Q: The target is a DUF2384 domain-containing protein: MNKVREGLSFDEFHAMQEIPGVTEEKMGALLGMSRATLHRRKNTGFLDRAESDRLVRYARVFRTVRDFHRNQETAARWLNSPEMAFNYENPLDYADTEIGAREVEALIWRIENGVPN

The starting antibody Fv, numbered sequentially along each chain, is: VH: DVQLQESGPSLVKPSQTLSLTCSVTGDSITSGYWSWIRKFPGNRLEYMGYVQSDGNTFYNPSLKSRISITRDTSKNQYYLDLNSVTTEDTATYYCANISNDYWGQGTLVTVSA VL: DIVLTQSPATLSVTPGNSVSLSCRASQSVFYSLHWYQQKSHESPRLLIKAAYKLQSGIPSRFSGSGSGTDFTLSINSVETEDFGMYFCQQTYSNHVTFGGGTKLEIK

A model of the two together, with the target as the first chain:
Amino acid sequence: MNKVREGLSFDEFHAMQEIPGVTEEKMGALLGMSRATLHRRKNTGFLDRAESDRLVRYARVFRTVRDFHRNQETAARWLNSPEMAFNYENPLDYADTEIGAREVEALIWRIENGVPN
Amino acid sequence: DVQLQESGPSLVKPSQTLSLTCSVTGDSITSGYWSWIRKFPGNRLEYMGYVQSDGNTFYNPSLKSRISITRDTSKNQYYLDLNSVTTEDTATYYCANISNDYWGQGTLVTVSA
Amino acid sequence: DIVLTQSPATLSVTPGNSVSLSCRASQSVFYSLHWYQQKSHESPRLLIKAAYKLQSGIPSRFSGSGSGTDFTLSINSVETEDFGMYFCQQTYSNHVTFGGGTKLEIK
């Protein structure tokens, strides 16, 4: 994790945005940004600490999901589709908390290892 | 090389308890899921249950009142007990670690009077 | 219980032809669907894990596809060693279940 006082760069925001295939506004909302805040972050080029911490959590989940699926389009589709294991929430929204993010990662791990849920 | 080997009786009378041992060599049963699976005449497979290294178990609901799976980590063995057997329990019994694709060769157990 | 229905029950094929085997789940199992081969007098052997991941040592003529409820095992240009039983298995729940199997036999 980058410990610079200004947080992660907006380029890192865009790199992570591509995996779920969501709009910039949606990705900003996932990090807790209003539309006005998103505009300011684009201008400064850096996220704040809280936004950066949330982005790191999403980055961890997105990379796990992308590496599991055969291609990024399939990963994005799954992230945005209802999942029974998460009470029919989509995995992207389920990962809004650290506990939910860990459960998404755990589901992928169990599938890859043939372990019963 | 990991090897799993079933041992126990090949003939059991109705109402008795079927007891089998799985001996594991080449890997430790202190981690993972260690399962029993059976194949009936007619090639139907049934997952019976597992034991984890910490002693936690899962049993197929259709067998829950009759089945026990236990382990002894010091002997690197795990066990199947199936109570109150009937002729419907005649099958080839496999021990397995399905996540690693480890299987015993299977042992045929016939239940008959 | 998650019921896995395999079809057809028996599939007769001339070596060199290609086949597809179906497995349908009574509810979504995501990608937690695995394919096994079992030849006479042998233990089952894992072919495909997680719907599509070909296992080491399995010939590339085998492939898997699908997710959720509908899954397919494909064998391109069947060889004589491929005859035997094929089972799908789901591990989505603790109550692991198998399909009823498809027997692949020489025509």

A: All structures and binding effects discussed here are predictions, not measurements.

Q: Heavy I98, in CDR-H3, has no defined contacts, since the starting design cannot be placed reliably on the target. Does the heavy I98E variant bind more tightly?

A: No, it is predicted to bind less tightly. Its placement is also uncertain, so contacts cannot explain why the negative charge fares worse. The starting design stays.

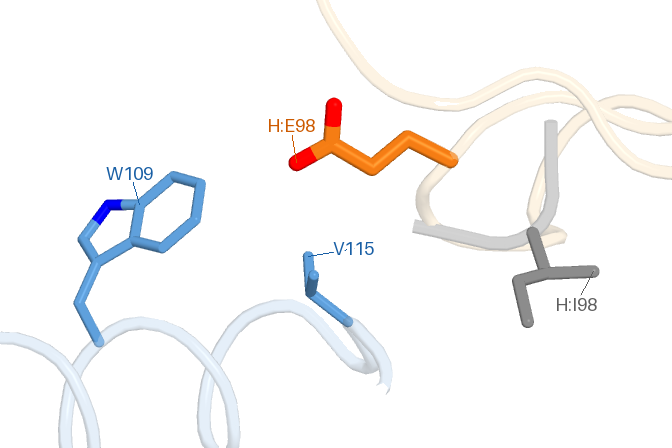
Heavy I98E near target W109 and V115, with the old binder laid onto the new pose, the old side chain gray, the new one orange and target residues blue. Dashes in these pictures mark polar contacts in a single prediction; the text goes by what most predictions agree on, which may be fewer bonds.

Q: What consequence does heavy N100F, at another CDR-H3 position without defined contacts, have for binding?

A: Predicted binding is about unchanged. With a ring in place of the amide, the complex remains unresolved, and the mutation is not kept.

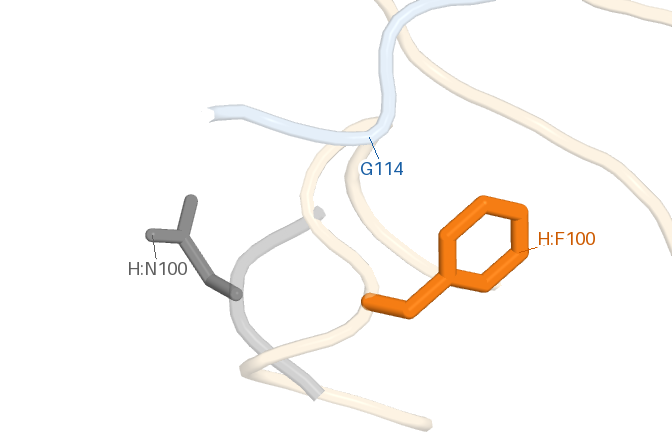
Heavy N100F, shown with target G114.

Q: Light F30 in CDR-L1 and light S93 in CDR-L3 also lack known partners. Do light F30L and S93T make the binder stick better?

A: Yes, they improve predicted binding, making this the best design so far. A credible pose emerges, with light L30 against target W78 and I111, and light T93 grazing target P116 and N117. Leucine may fit that hydrophobic patch better than a bulky ring, though neither mutation is tested alone.

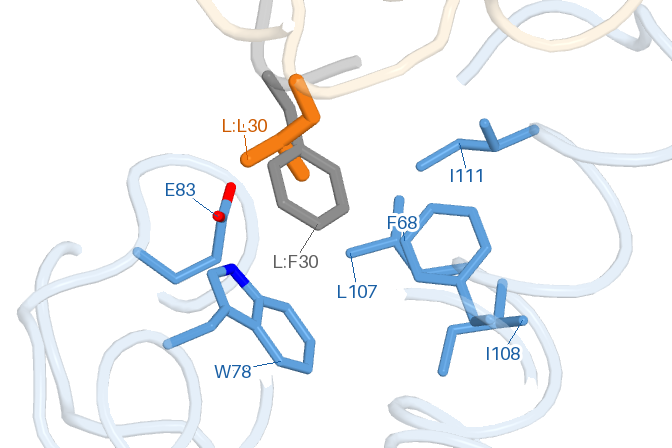
Light F30L among target F68, W78, I108 and I111.

Q: Light Y31, in CDR-L1, touches target F68 and H69, hydrogen-bonding to the latter. Light K49, in the framework, meets target E112 and N113. Light Y52, in CDR-L2, lies against target R70 and hydrogen-bonds to the F68 backbone. How does a variant with light Y31W, K49W and Y52R fare?

A: It is predicted to fare far worse than the best design so far, and has no dependable pose. The tryptophans may crowd the interface, and arginine may be repelled by target R70, but their effects cannot be separated.

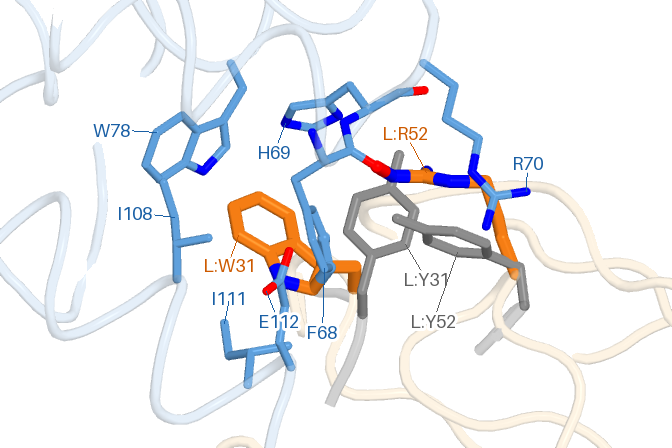
Light Y31W and Y52R with target F68, H69 and R70.

Q: In CDR-L3, light T91 rests on target G114 and P116, while light T93 brushes target P116 and N117. How do light T91L and T93H affect recognition?

A: Predicted recognition suffers, and the binder's position becomes uncertain. Both side chains grow, perhaps beyond the room available beside the target's C-terminal tail.

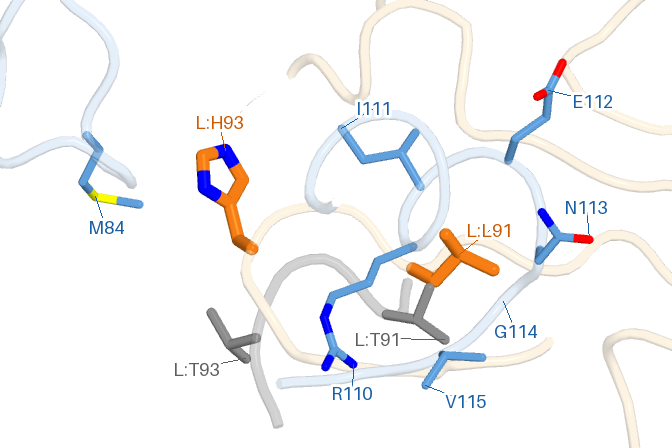
Light T91L and T93H with target M84, G114 and V115.

Q: Light A50, in CDR-L2, touches target I111. Does the light A50Q variant still hold on as well?

A: No, it is expected to hold on less well, and no clear pose remains. A longer, polar side chain probably fits poorly where a methyl group meets isoleucine.

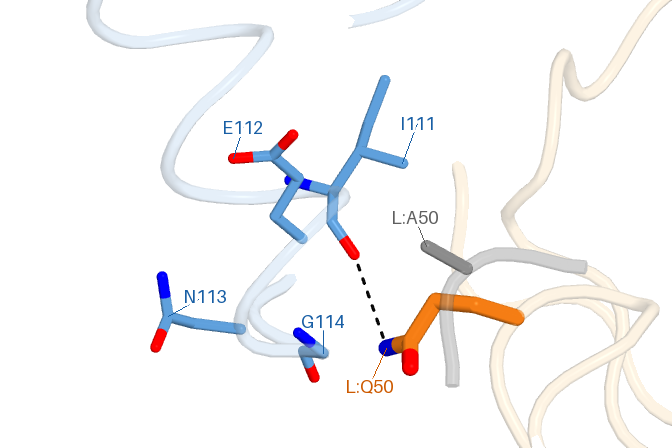
Light A50Q beside target I111 and E112.

Q: Heavy Y50, in CDR-H2, touches target P116, and light T91 meets target G114 and P116. Light Y92, in CDR-L3, hydrogen-bonds to target E83 and leans on M84. Does a variant with heavy Y50F, light T91E and light Y92N bind more tightly?

A: No, it is predicted to bind far less tightly, with no trustworthy contacts to inspect. Burying a charge at light 91 or losing the ring and hydroxyl at light 92 could be costly, although heavy Y50F may contribute too.

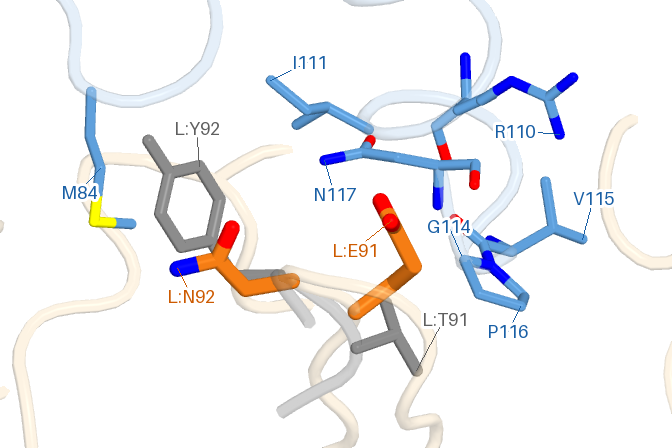
Light T91E and Y92N with target M84, G114 and P116.

Q: Light L30 sits against target W78 and I111, and light Y92 against target E83 and M84. What do light L30M and Y92M do to binding?

A: Computed binding becomes weaker, and the pose is in doubt. Flexible methionines may fill these sites less snugly, and neither supplies a hydroxyl for target E83.

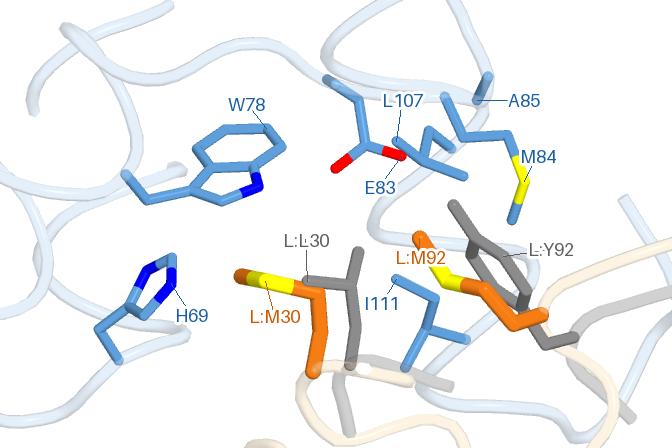
Light L30M and Y92M with target W78, E83, M84 and I111.

Q: Heavy I98 now touches target V115 and P116, light A50 meets target I111, and light Y52 engages target F68 and R70. Do heavy I98E, light A50Y and light Y52W make the binder stick better?

A: No, they make predicted binding far worse. Without a reliable pose the cause is unclear, but larger rings may overfill the space between CDR-L2 and the target.

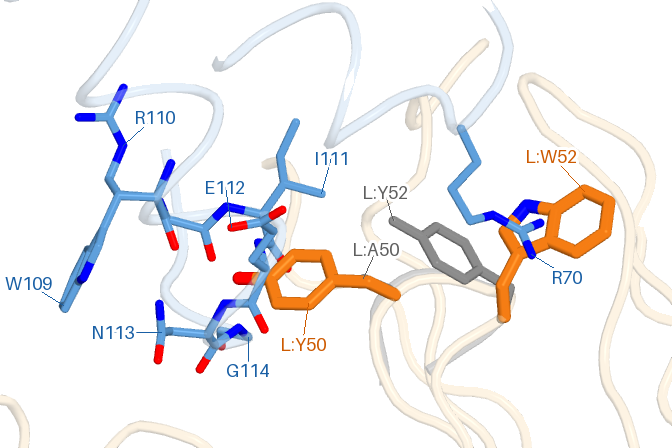
Light A50Y and Y52W near target R70, I111 and E112, with the variant laid onto the earlier design's pose.

Q: Starting from those same light-chain contacts, how does a variant with light A50P and Y52F fare?

A: About equally in the predictions, and it is not kept. Light P50 touches target I111 and E112. Light F52 stays against target R70 but loses the hydrogen bond to F68, and light K53 loses its salt bridge to target E112. Those polar links seem dispensable, unless the proline's packing offsets their loss.

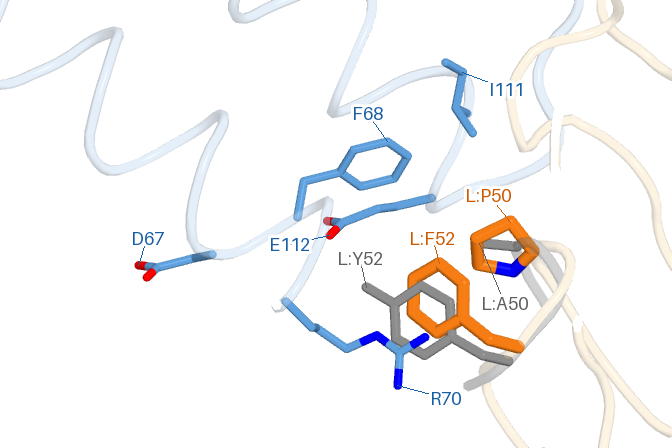
Light Y52F and A50P with target F68, R70, I111 and E112.

Q: Light H34, in CDR-L1, lies against target G114. What is the effect of light H34F on recognition?

A: Modelled recognition suffers. Light F34 still meets target G114, and heavy F58 gains contact with target P116, but heavy I98 loses that proline and light K49 loses target N113. The larger, nonpolar ring may shift how the tail sits between the chains.

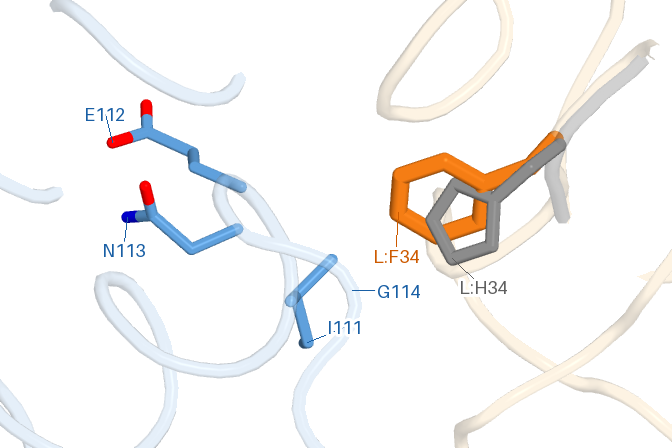
Light H34F beside target N113 and G114.

Q: Light Y31 touches target F68 and H69, with a hydrogen bond to H69. Does the light Y31K variant still hold on as well?

A: Yes, and it is predicted to hold even better, becoming the best design so far. Light K31 touches both residues without the hydrogen bond. Heavy Y33 gains contact with target P116, while light K53 loses its salt bridge to target E112. The slimmer lysine may let the binder settle more favorably, though the contacts offer no clear explanation.

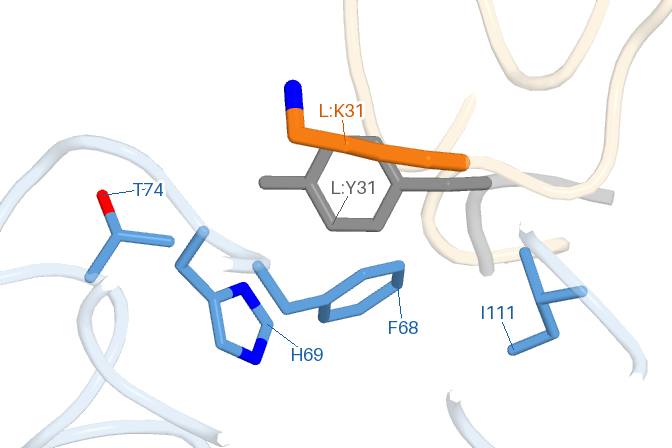
Light Y31K beside target F68 and H69.

Q: In this design, heavy I98 only grazes target G114, heavy N100 has no consistent partner, and light S32, in CDR-L1, touches target I111. Does a variant with heavy I98E, heavy N100F and light S32A bind more tightly?

A: Yes, predicted binding is tighter, and all three carry forward in the best design so far. Heavy E98 meets target V115, and heavy F100 meets target P116 as heavy Y50 draws away from it. Light A32 stays on target I111. A ring against proline and a methyl against isoleucine are plausible gains, but no mutation can be singled out. In the starting design, heavy I98E alone is unfavorable and heavy N100F neutral, so their effects may depend on context.

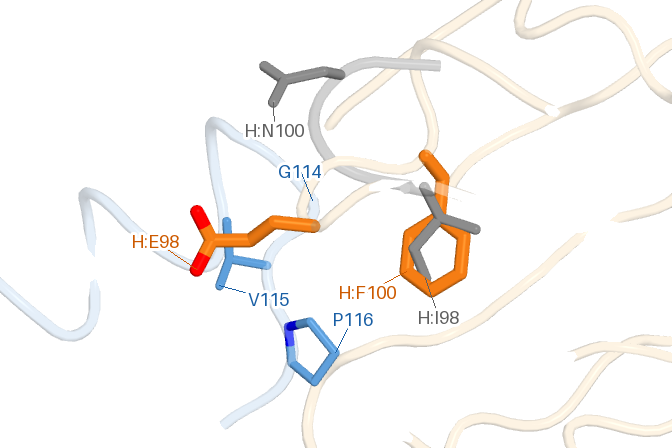
Heavy I98E and N100F near target G114, V115 and P116, with the old binder laid onto the new pose.

Q: Light L30 still touches target W78 and I111, and light Y92 rests on target E83 and M84, hydrogen-bonding to E83. What consequence do light L30F and Y92F have?

A: Predicted binding becomes far weaker. Light F30 adds contact with target F68 and H69, while light K31 loses H69 and light A50 shifts from target E112 to I111. Light F92 keeps target M84 and gains a backbone hydrogen bond to target N117, but loses E83. Crowding at light 30, the missing hydroxyl, or both may outweigh the added contacts.

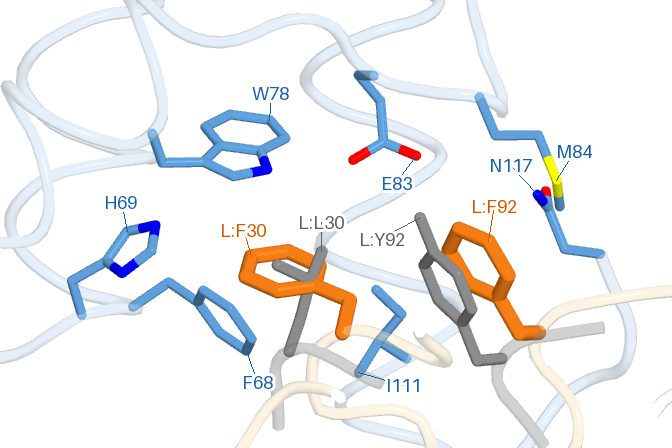
Light L30F and Y92F with target H69, W78, E83 and M84.

Q: Heavy Y50 now just brushes target P116, light L30 covers target W78 and I111, and light K31 meets target F68 and H69. Do heavy Y50M, light L30K and light K31H improve sticking?

A: No, they make computed binding far worse. Heavy M50 has no lasting target contact, light K30 keeps target W78 but loses I111, and light H31 retains both partners. Placing a charge on the hydrophobic patch is a likely cost, though it is not isolated.

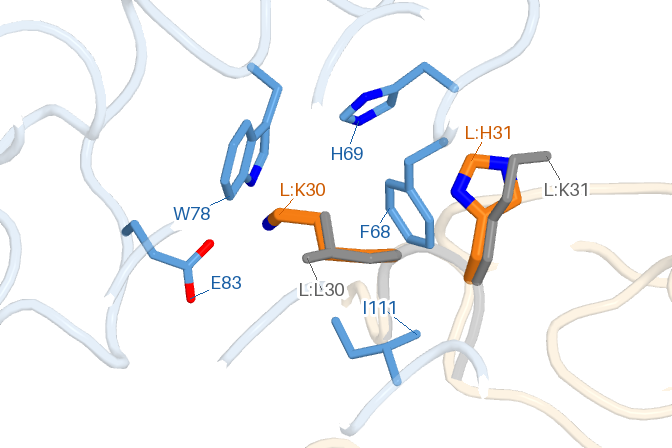
Light L30K and K31H with target F68, H69, W78 and I111.

Q: Heavy Y33, in CDR-H1, rests on target V115 and P116, and light N94, in CDR-L3, skims target P116 and N117. How does a variant with heavy Y33I and light N94R fare?

A: It is predicted to fare about equally and is not adopted. Heavy I33 hardly reaches target V115 and P116, but light R94 settles against target N117 and light K49 gains target E112. The gains and losses may cancel.

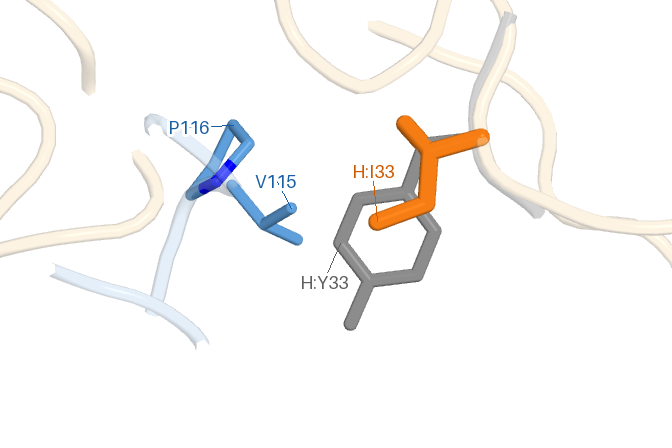
Heavy Y33I beside target V115 and P116.

Q: Heavy Y33 has those same partners, while light T91 touches target G114 and shares a backbone-to-backbone hydrogen bond with target N117. How do heavy Y33M and light T91L affect recognition?

A: Predicted recognition suffers. Heavy M33 keeps target P116 but loses V115. Light L91 retains the hydrogen bond and trades target G114 for P116. Both variants containing light T91L do worse, suggesting that leucine fits poorly here, although each carries another mutation.

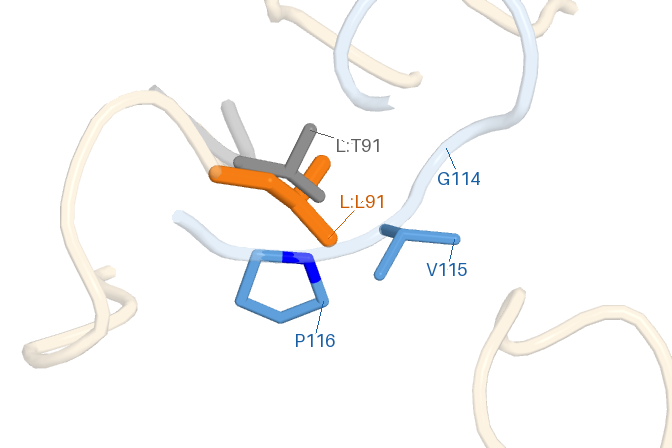
Light T91L beside target G114, V115 and P116.

Q: Which design is best overall?

A: The one combining heavy I98E and N100F with light F30L, Y31K, S32A and S93T. It is predicted to bind far better than the start, with a confidently modelled interface.

Its sequence is: VH: DVQLQESGPSLVKPSQTLSLTCSVTGDSITSGYWSWIRKFPGNRLEYMGYVQSDGNTFYNPSLKSRISITRDTSKNQYYLDLNSVTTEDTATYYCANESFDYWGQGTLVTVSA VL: DIVLTQSPATLSVTPGNSVSLSCRASQSVLKALHWYQQKSHESPRLLIKAAYKLQSGIPSRFSGSGSGTDFTLSINSVETEDFGMYFCQQTYTNHVTFGGGTKLEIK

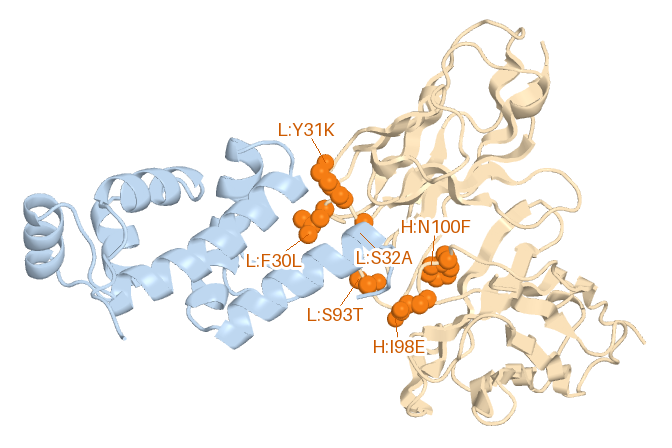
The whole final complex, with the target pale blue, the binder pale orange and side chains that differ from the start as orange spheres.

Q: What does this target want from a binder?

A: Along the target's helices, the predictions favor leucine at light 30 against target W78 and I111, lysine at light 31 along target F68 and H69, and compact residues at light 32 and 50 beside target I111 and E112. On neighboring loops, they favor tyrosine or phenylalanine at light 52 against target R70, and tyrosine at light 92, offering a hydroxyl to target E83 and a ring to M84.

Around the target's tail, they favor histidine at light 34 and threonine at light 91 by target G114, with light K49 beside target N113. Heavy Y33, E98 and F100, together with light V96, supply mostly nonpolar contact with target V115 and P116.

They argue against glutamine at light 50 and phenylalanine at light 34, each tested alone. Combined mutations warn, less certainly, against a ring or charge at light 30, larger residues at light 91, replacing light Y92, and added bulk around CDR-L2.